Mutating a nanobody against tenascin

A protein surface made of strands and loops, rich in small polar and acidic side chains, is awkward to grip. Water already satisfies its polar groups, so a binder must make up for the hydrogen bonds it displaces. This was the problem that tenascin posed for a 117-residue nanobody. All structures and binding effects described here were computed, and it would take experiments to confirm them.

Target sequence: MRLDAPSQIEVKDVTDTTALITWMPPSQPVDGFELTYGIKDVPGDRTTIDLTEDENQYSIGNLKPDTEYEVSLISRRGDMSSNPAKETFTTGLAAALEHHHHHH

Starting nanobody: QVQLVESGGGLVQPGGSLRLSCAASRSTSSFHFMGWYRQAPGKERESVASHQIGSSENYADSVKGRFTISRDNAKNTVYLQMNSLKPEDTAVYYCTTLLRGGAGASWGQGTQVTVSS

Folding the sequences together gives this model.
Amino acid sequence: MRLDAPSQIEVKDVTDTTALITWMPPSQPVDGFELTYGIKDVPGDRTTIDLTEDENQYSIGNLKPDTEYEVSLISRRGDMSSNPAKETFTTGLAAALEHHHHHH
Amino acid sequence: QVQLVESGGGLVQPGGSLRLSCAASRSTSSFHFMGWYRQAPGKERESVASHQIGSSENYADSVKGRFTISRDNAKNTVYLQMNSLKPEDTAVYYCTTLLRGGAGASWGQGTQVTVSS
Repeated sequence: MRLDAPSQIEVKDVTDTTALITWMPPSQPVDGFELTYGIKDVPGDRTTIDLTEDENQYSIGNLKPDTEYEVSLISRRGDMSSNPAKETFTTGLAAALEHHHHHH
Repeated sequence: QVQLVESGGGLVQPGGSLRLSCAASRSTSSFHFMGWYRQAPGKERESVASHQIGSSENYADSVKGRFTISRDNAKNTVYLQMNSLKPEDTAVYYCTTLLRGGAGASWGQGTQVTVSS
């Protein structure tokens, strides 16, 4: 009945509006994963992504700048689900895109 | 890396419609995320419409029911259909994408939309 959660969940390459989530799948066979993310401490505003068993990374867009997010990842197989693996991250400040682009 | 080129902007009267296109240098089937942002002079860039693959489409409240994001993988193109345009929709519109496992978003150079009588 116990299905192991994904391990080594990491949030990489964080920008003001994007992030890359990576993980190590459990050694047990799985049918896929469920990735859920949203602004930390704001319930009810969550996005859930269904992922296939072949995936060990996922790129998230449309994030708000300078905002703390929570990510939760569950392994699935048949009727079984793992406990969630969780991580947090904070997006960068809104890009001040004009500094290098102008007047050179 | 993905090169994106927006087109389809222009001058249109209030109540009119435009369809923006975003031609991609890579297959659009490889994107995890597609989005349209806009920036009016003196304002911050804001998200208009987006689609995170595996989830539903998202829209800014100000454009819900009027704008629709879509893609045509045969043409490697992402679209923004804009209906019932208002003067406050005037802005430069930018297409953005993320590849599967990609680091950081790719952005186009933008296309101007002006809604004026």

Residues are numbered sequentially along each chain, without an antibody numbering scheme. Each mutant was made from the parent sequence, meaning the best design up to that point, by altering the binding loops CDR1, CDR2 or CDR3. The starting nanobody could not be placed reliably on tenascin.

L98K/G102P probably left the binder holding the target less tightly, according to the prediction. In CDR3, a hydrophobic side chain became charged and a flexible glycine became a rigid proline. Neither parent nor mutant had a dependable pose, so contacts could not explain the loss.

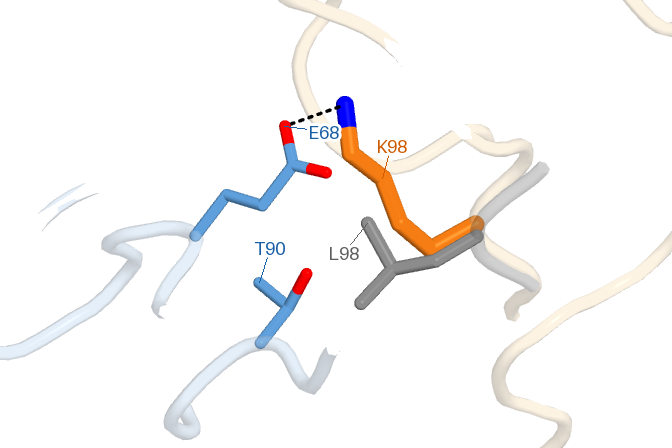
Binder mutation L98K near target E68 and T90, with the old binder laid onto the new pose, the old side chain gray, the new one orange and target residues blue. Throughout, dashed lines are the polar contacts of just the one model drawn; only those that persist from model to model count as bonds in the text.

As a variant of the parent sequence, G102V/A105F was a weaker predicted binder. Both mutations added hydrophobic bulk to CDR3, which generally pays only when there is a matching surface to bury it against. No clear binding mode emerged.

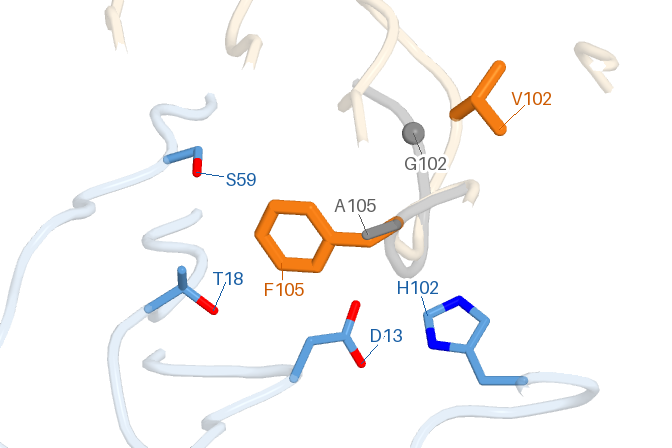
Binder mutations G102V/A105F with target D13, T18, S59 and H102, the old binder overlaid on the new pose.

One would have expected the Q52A mutant to bind more weakly than the parent sequence. Trimming this CDR2 glutamine removed an amide able to donate and accept hydrogen bonds. The side chain may therefore have been useful, though no partner could be assigned to it.

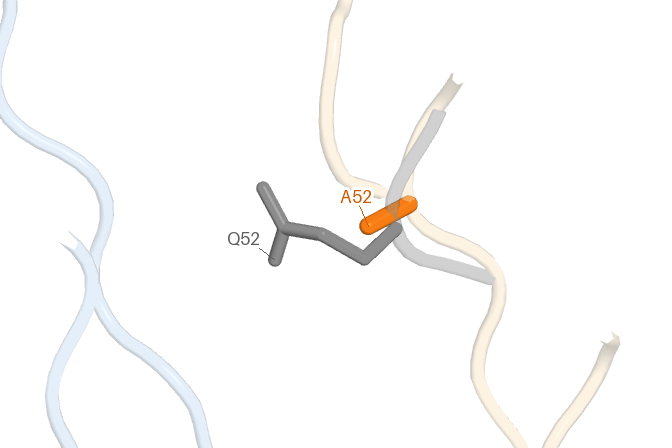
Binder mutation Q52A, with the old binder overlaid on the new pose and no target residue close enough to draw.

G104R probably loosened the modelled binding. It put a long, positive side chain in CDR3, but adding a charge opposite to that of the acidic target was not enough to define a pose.

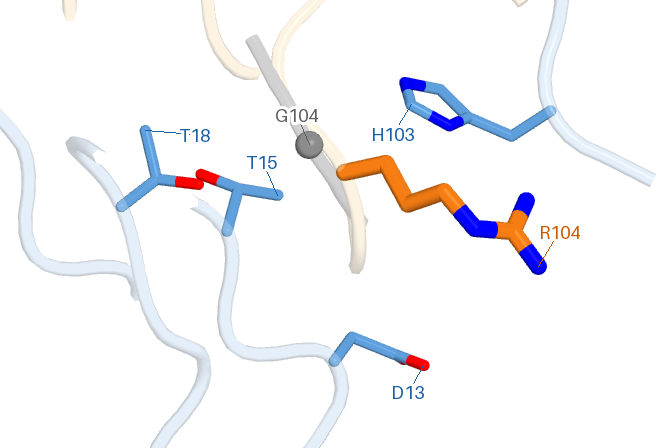
Binder mutation G104R with target D13, T15, T18 and H103.

Relative to the parent sequence, S50D/I53R/A105Y was computed to be a weaker binder. CDR2 gained two opposite charges and CDR3 an aromatic ring. The placement stayed uncertain, and none of the three could be blamed individually.

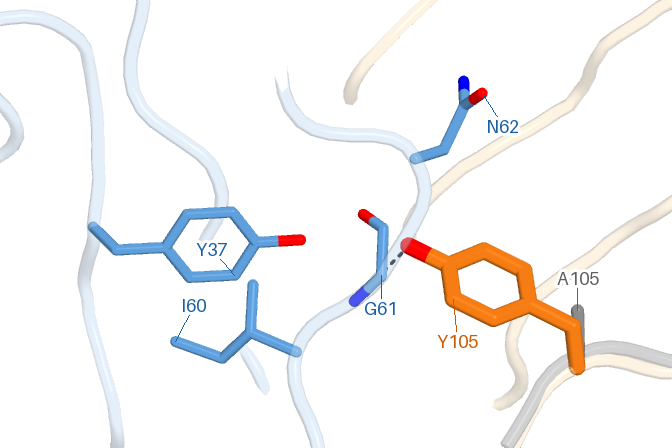
Binder mutation A105Y with target Y37, I60, G61 and N62, the old binder overlaid on the new pose.

The F33W/Q52T/G104L mutant was expected to bind less tightly than its parent. It enlarged a CDR1 ring, shortened a polar CDR2 side chain and gave CDR3 another leucine. With all three loops altered and no trustworthy complex, the cause remained open.

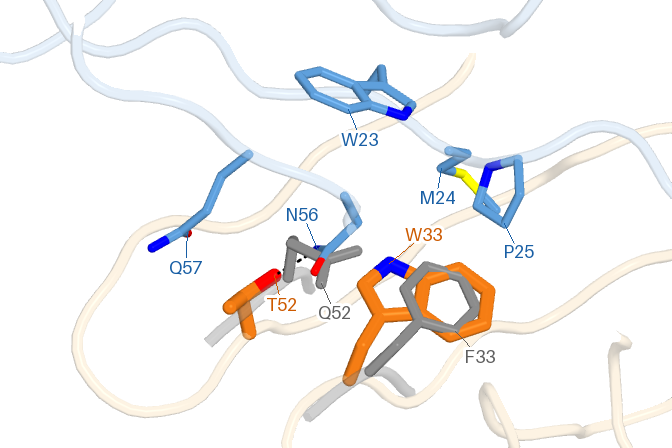
Binder mutations F33W/Q52T with target W23, M24, P25, N56 and Q57, the old binder overlaid on the new pose.

L99P/R100D/G104P probably weakened binding, by the computed estimate. Two prolines restricted the CDR3 backbone while position 100 reversed its charge. The loop may have lost useful conformations, but there was no reliable structure to check this against.

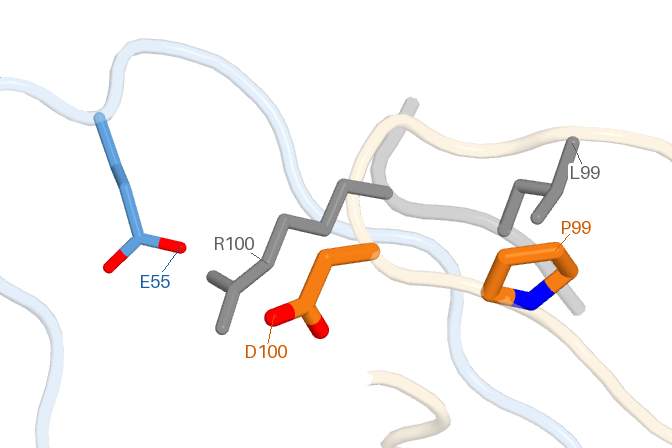
Binder mutations L99P/R100D with target E55.

As a variant of the parent sequence, I53V/S55R/R100Q was a poorer predicted binder. It effectively moved a positive charge from CDR3 to CDR2 and shortened position 53 by one carbon. How it met the target remained unresolved.

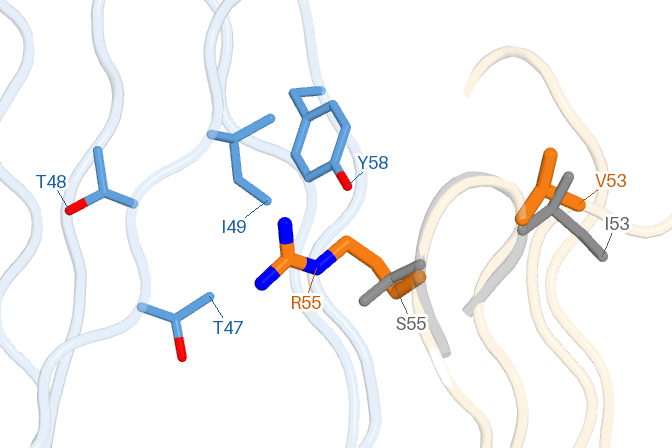
Binder mutations I53V/S55R with target T47, T48, I49 and Y58, the old binder overlaid on the new pose.

One would have expected F33Y/G104S to bind more weakly than the parent sequence. Each mutation introduced a hydroxyl, one on the CDR1 ring and one in CDR3. Such groups are costly to bury without partners, though the pose was too doubtful to show whether that happened.

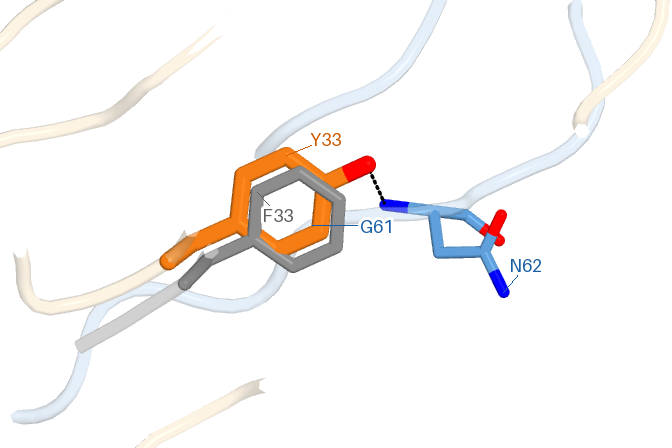
Binder mutation F33Y with target G61 and N62.

S55T probably left predicted binding about as tight as before. Threonine kept the hydroxyl of this CDR2 serine and added only a methyl group. This conservative mutation did not settle the pose and was not kept.

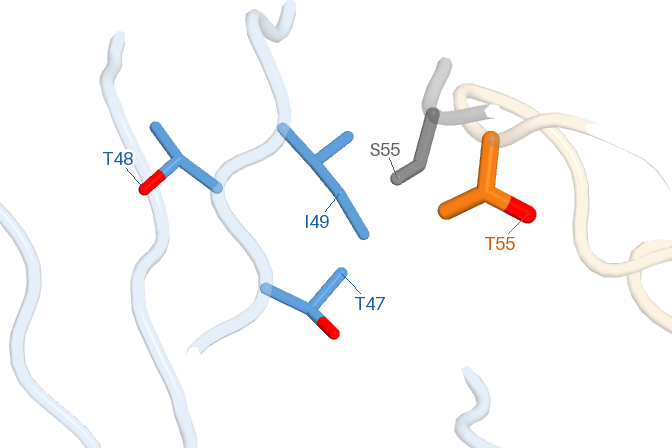
Binder mutation S55T with target T47, T48 and I49.

Set against the parent sequence, R100H/G101V was a weaker binder in the model. CDR3 traded a positive charge for a mostly neutral ring, and a glycine for a branched residue. No credible contacts were available to separate these effects.

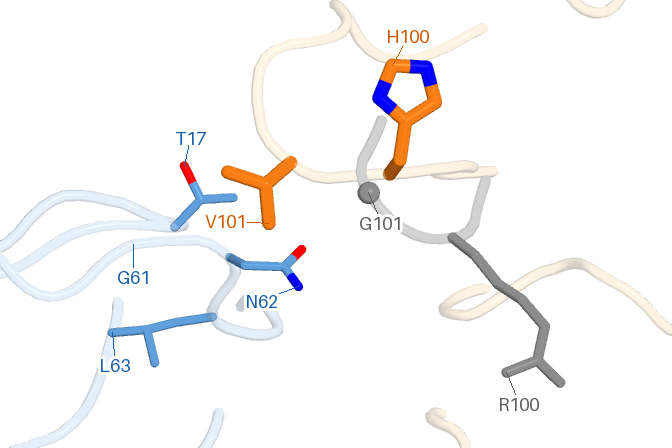
Binder mutations R100H/G101V with target T17, G61, N62 and L63, the old binder overlaid on the new pose.

The G101S mutant was expected to hold the target more weakly than its parent. Both replacements of this glycine had accompanied a loss, so perhaps CDR3 needed its backbone freedom. Without a secure pose, that remained a guess.

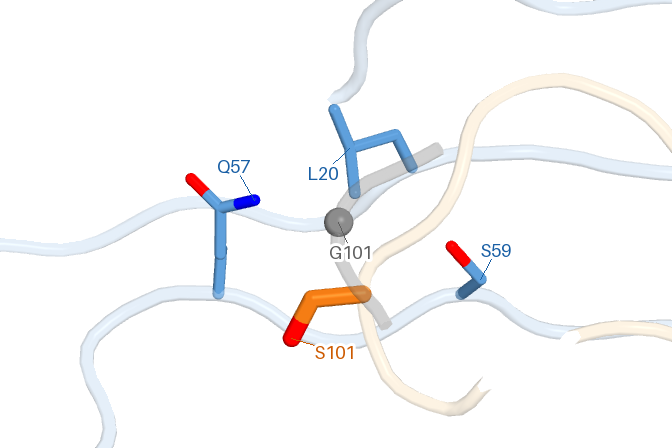
Binder mutation G101S with target L20, Q57 and S59.

S55M/L98D probably lowered the predicted affinity, again without a defined binding mode. CDR2 lost a hydroxyl and CDR3 gained an acid. Charges of either sign at binder position 98 had now fared poorly, hinting at a hydrophobic role, although neither was tested alone.

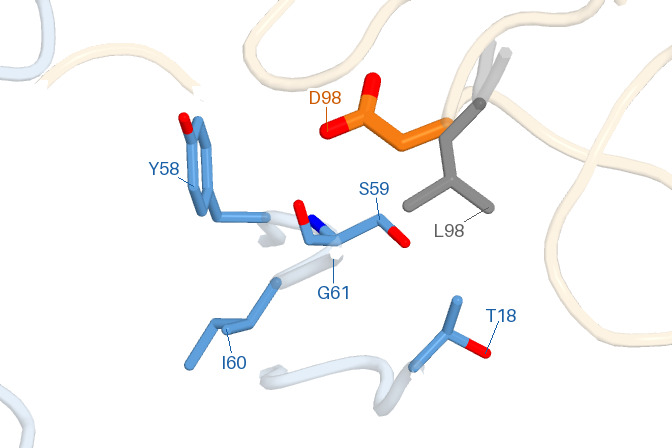
Binder mutation L98D with target T18, Y58, S59, I60 and G61.

As a variant of the parent sequence, which was still the starting nanobody, H32N was a far stronger predicted binder. Where the CDR1 histidine had no assignable contacts, the asparagine sat in a well-defined complex. It rested against target Y58 and hydrogen-bonded to both the backbone and the side chain of target S59. A compact amide plausibly fitted this strand better than the bulkier imidazole ring, replacing the water that binding displaced. Because it was the only mutation, the gain could be credited to it, and H32N became the parent sequence.

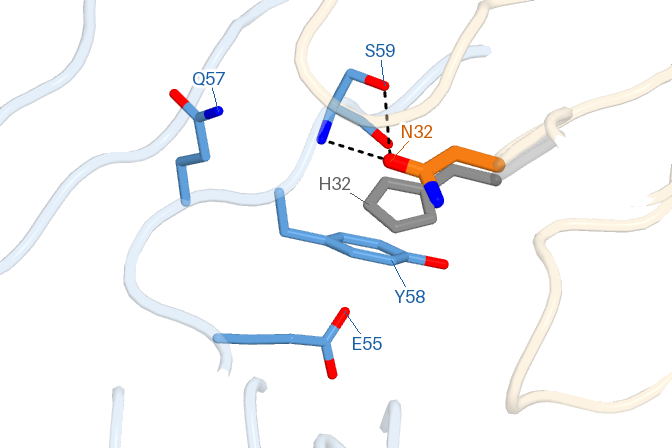
Binder mutation H32N with target E55, Q57, Y58 and S59.

N32Q/G54K probably left the binder gripping more tightly in the model. The longer Q32 lay against target Y58 and S59 but lost both of the asparagine's hydrogen bonds. In CDR2, G54 had only grazed target T48, I49 and D50, whereas K54 packed against target I49 and formed a salt bridge with target E55. Binder Q52 meanwhile lost its own contact with I49. Lysine, a hydrocarbon chain with a charged tip, suits a hydrophobic residue beside an acid, and it may have outweighed the lost bonds. The two mutations were not tested separately, and both were carried forward.

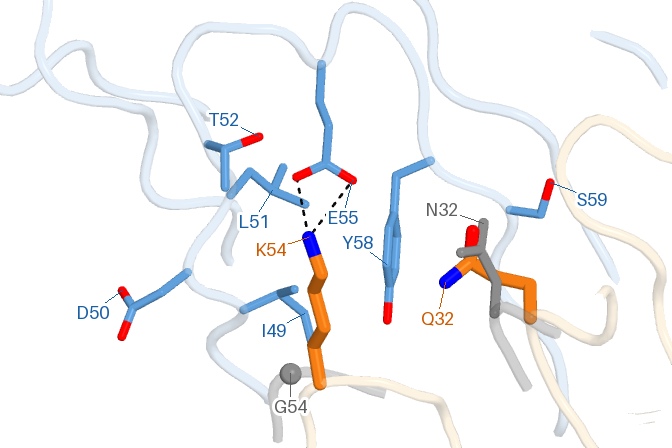
Binder mutations N32Q/G54K with target residues including I49, D50, E55, Y58 and S59.

One would have expected the F33H mutant to bind far more weakly than this new parent. The CDR1 histidine lay against target G61 and N62, just as the phenylalanine had, so its immediate partners did not explain the drop. Elsewhere, binder Q52 lost its hydrogen bond to the target S59 backbone and gained one to target Y37, while binder K54 came away from target I49. The binder's own framework Y37 gained contact with target T17 and a hydrogen bond to the target L63 backbone. The smaller, more polar ring may have seated less well and let the interface shift. The parent sequence kept F33.

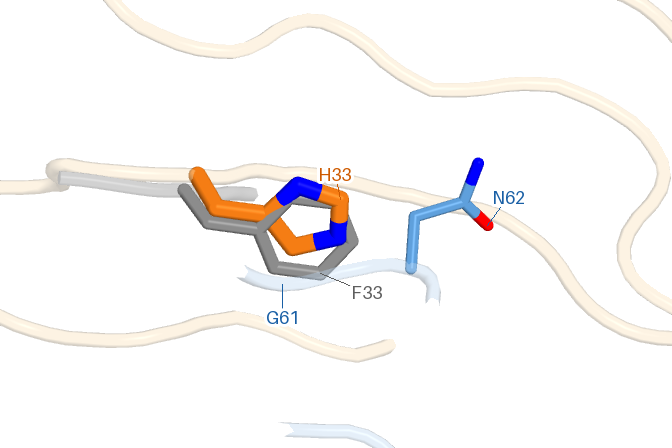
Binder mutation F33H with target G61 and N62.

As a variant of the parent sequence, Q32N/I53R/N58F was computed to be a far stronger binder. N32 regained the two hydrogen bonds to target S59 that glutamine had lacked. In CDR2, R53 kept the bond from its backbone to target Y58 and added a salt bridge to target E55, which isoleucine could not make. Binder F58 packed against target N62, which the asparagine had scarcely reached, and binder K54 gained a hydrogen bond to the target D50 backbone. In exchange, binder Y37 and S50 lost hydrogen bonds to target N62, and the binder G101 backbone lost one to target S59. All three mutations were kept, and none could take sole credit. I53R had earlier appeared in a losing mutant, so its value may have depended on its neighbours.

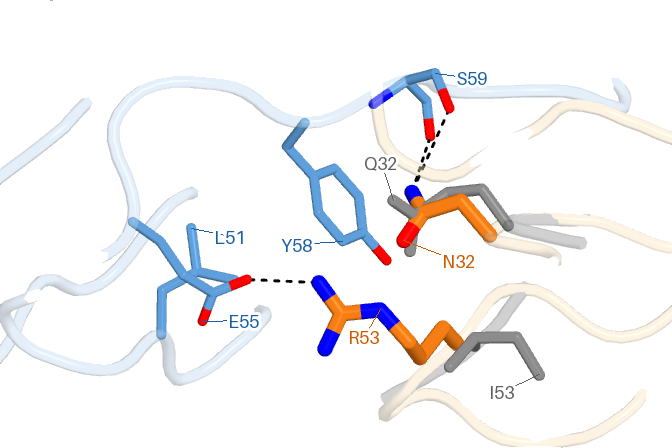
Binder mutations Q32N/I53R with target L51, E55, Y58 and S59.

That mutant was the best design overall. It differed from the start by H32N/I53R/G54K/N58F, and had a confidently modelled interface and far stronger predicted binding.

Final nanobody: QVQLVESGGGLVQPGGSLRLSCAASRSTSSFNFMGWYRQAPGKERESVASHQRKSSEFYADSVKGRFTISRDNAKNTVYLQMNSLKPEDTAVYYCTTLLRGGAGASWGQGTQVTVSS

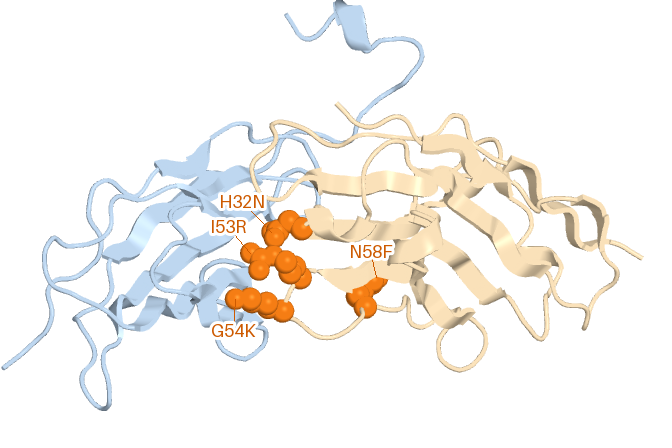
The whole final complex, with tenascin pale blue, the nanobody pale orange and side chains that differ from the start as orange spheres.

The predictions favored a binder that satisfied the polar groups of the target strand around Y58 and S59. A short amide at binder position 32 had the clearest support, although glutamine was tolerated alongside K54. Binder Q52 supplied another amide, bonding to target Y58 and the backbone of S59 and G61, while the binder L99 backbone also bonded to S59. Long, positive side chains at binder positions 53 and 54 suited target E55.

Around this polar centre, the favored design used nonpolar packing: binder F33 against target G61 and N62, binder F58 against N62, and binder L98 against target T18, S59 and I60. The framework contributed too, with its Y37, R45 and S47 meeting target T17, D16 and N62 respectively. The predictions argued most clearly against histidine at binder position 32 or 33. More tentatively, since those poses were uncertain and many mutations came in groups, they disfavored shortening binder Q52, placing a charge at position 98 or replacing the CDR3 glycines.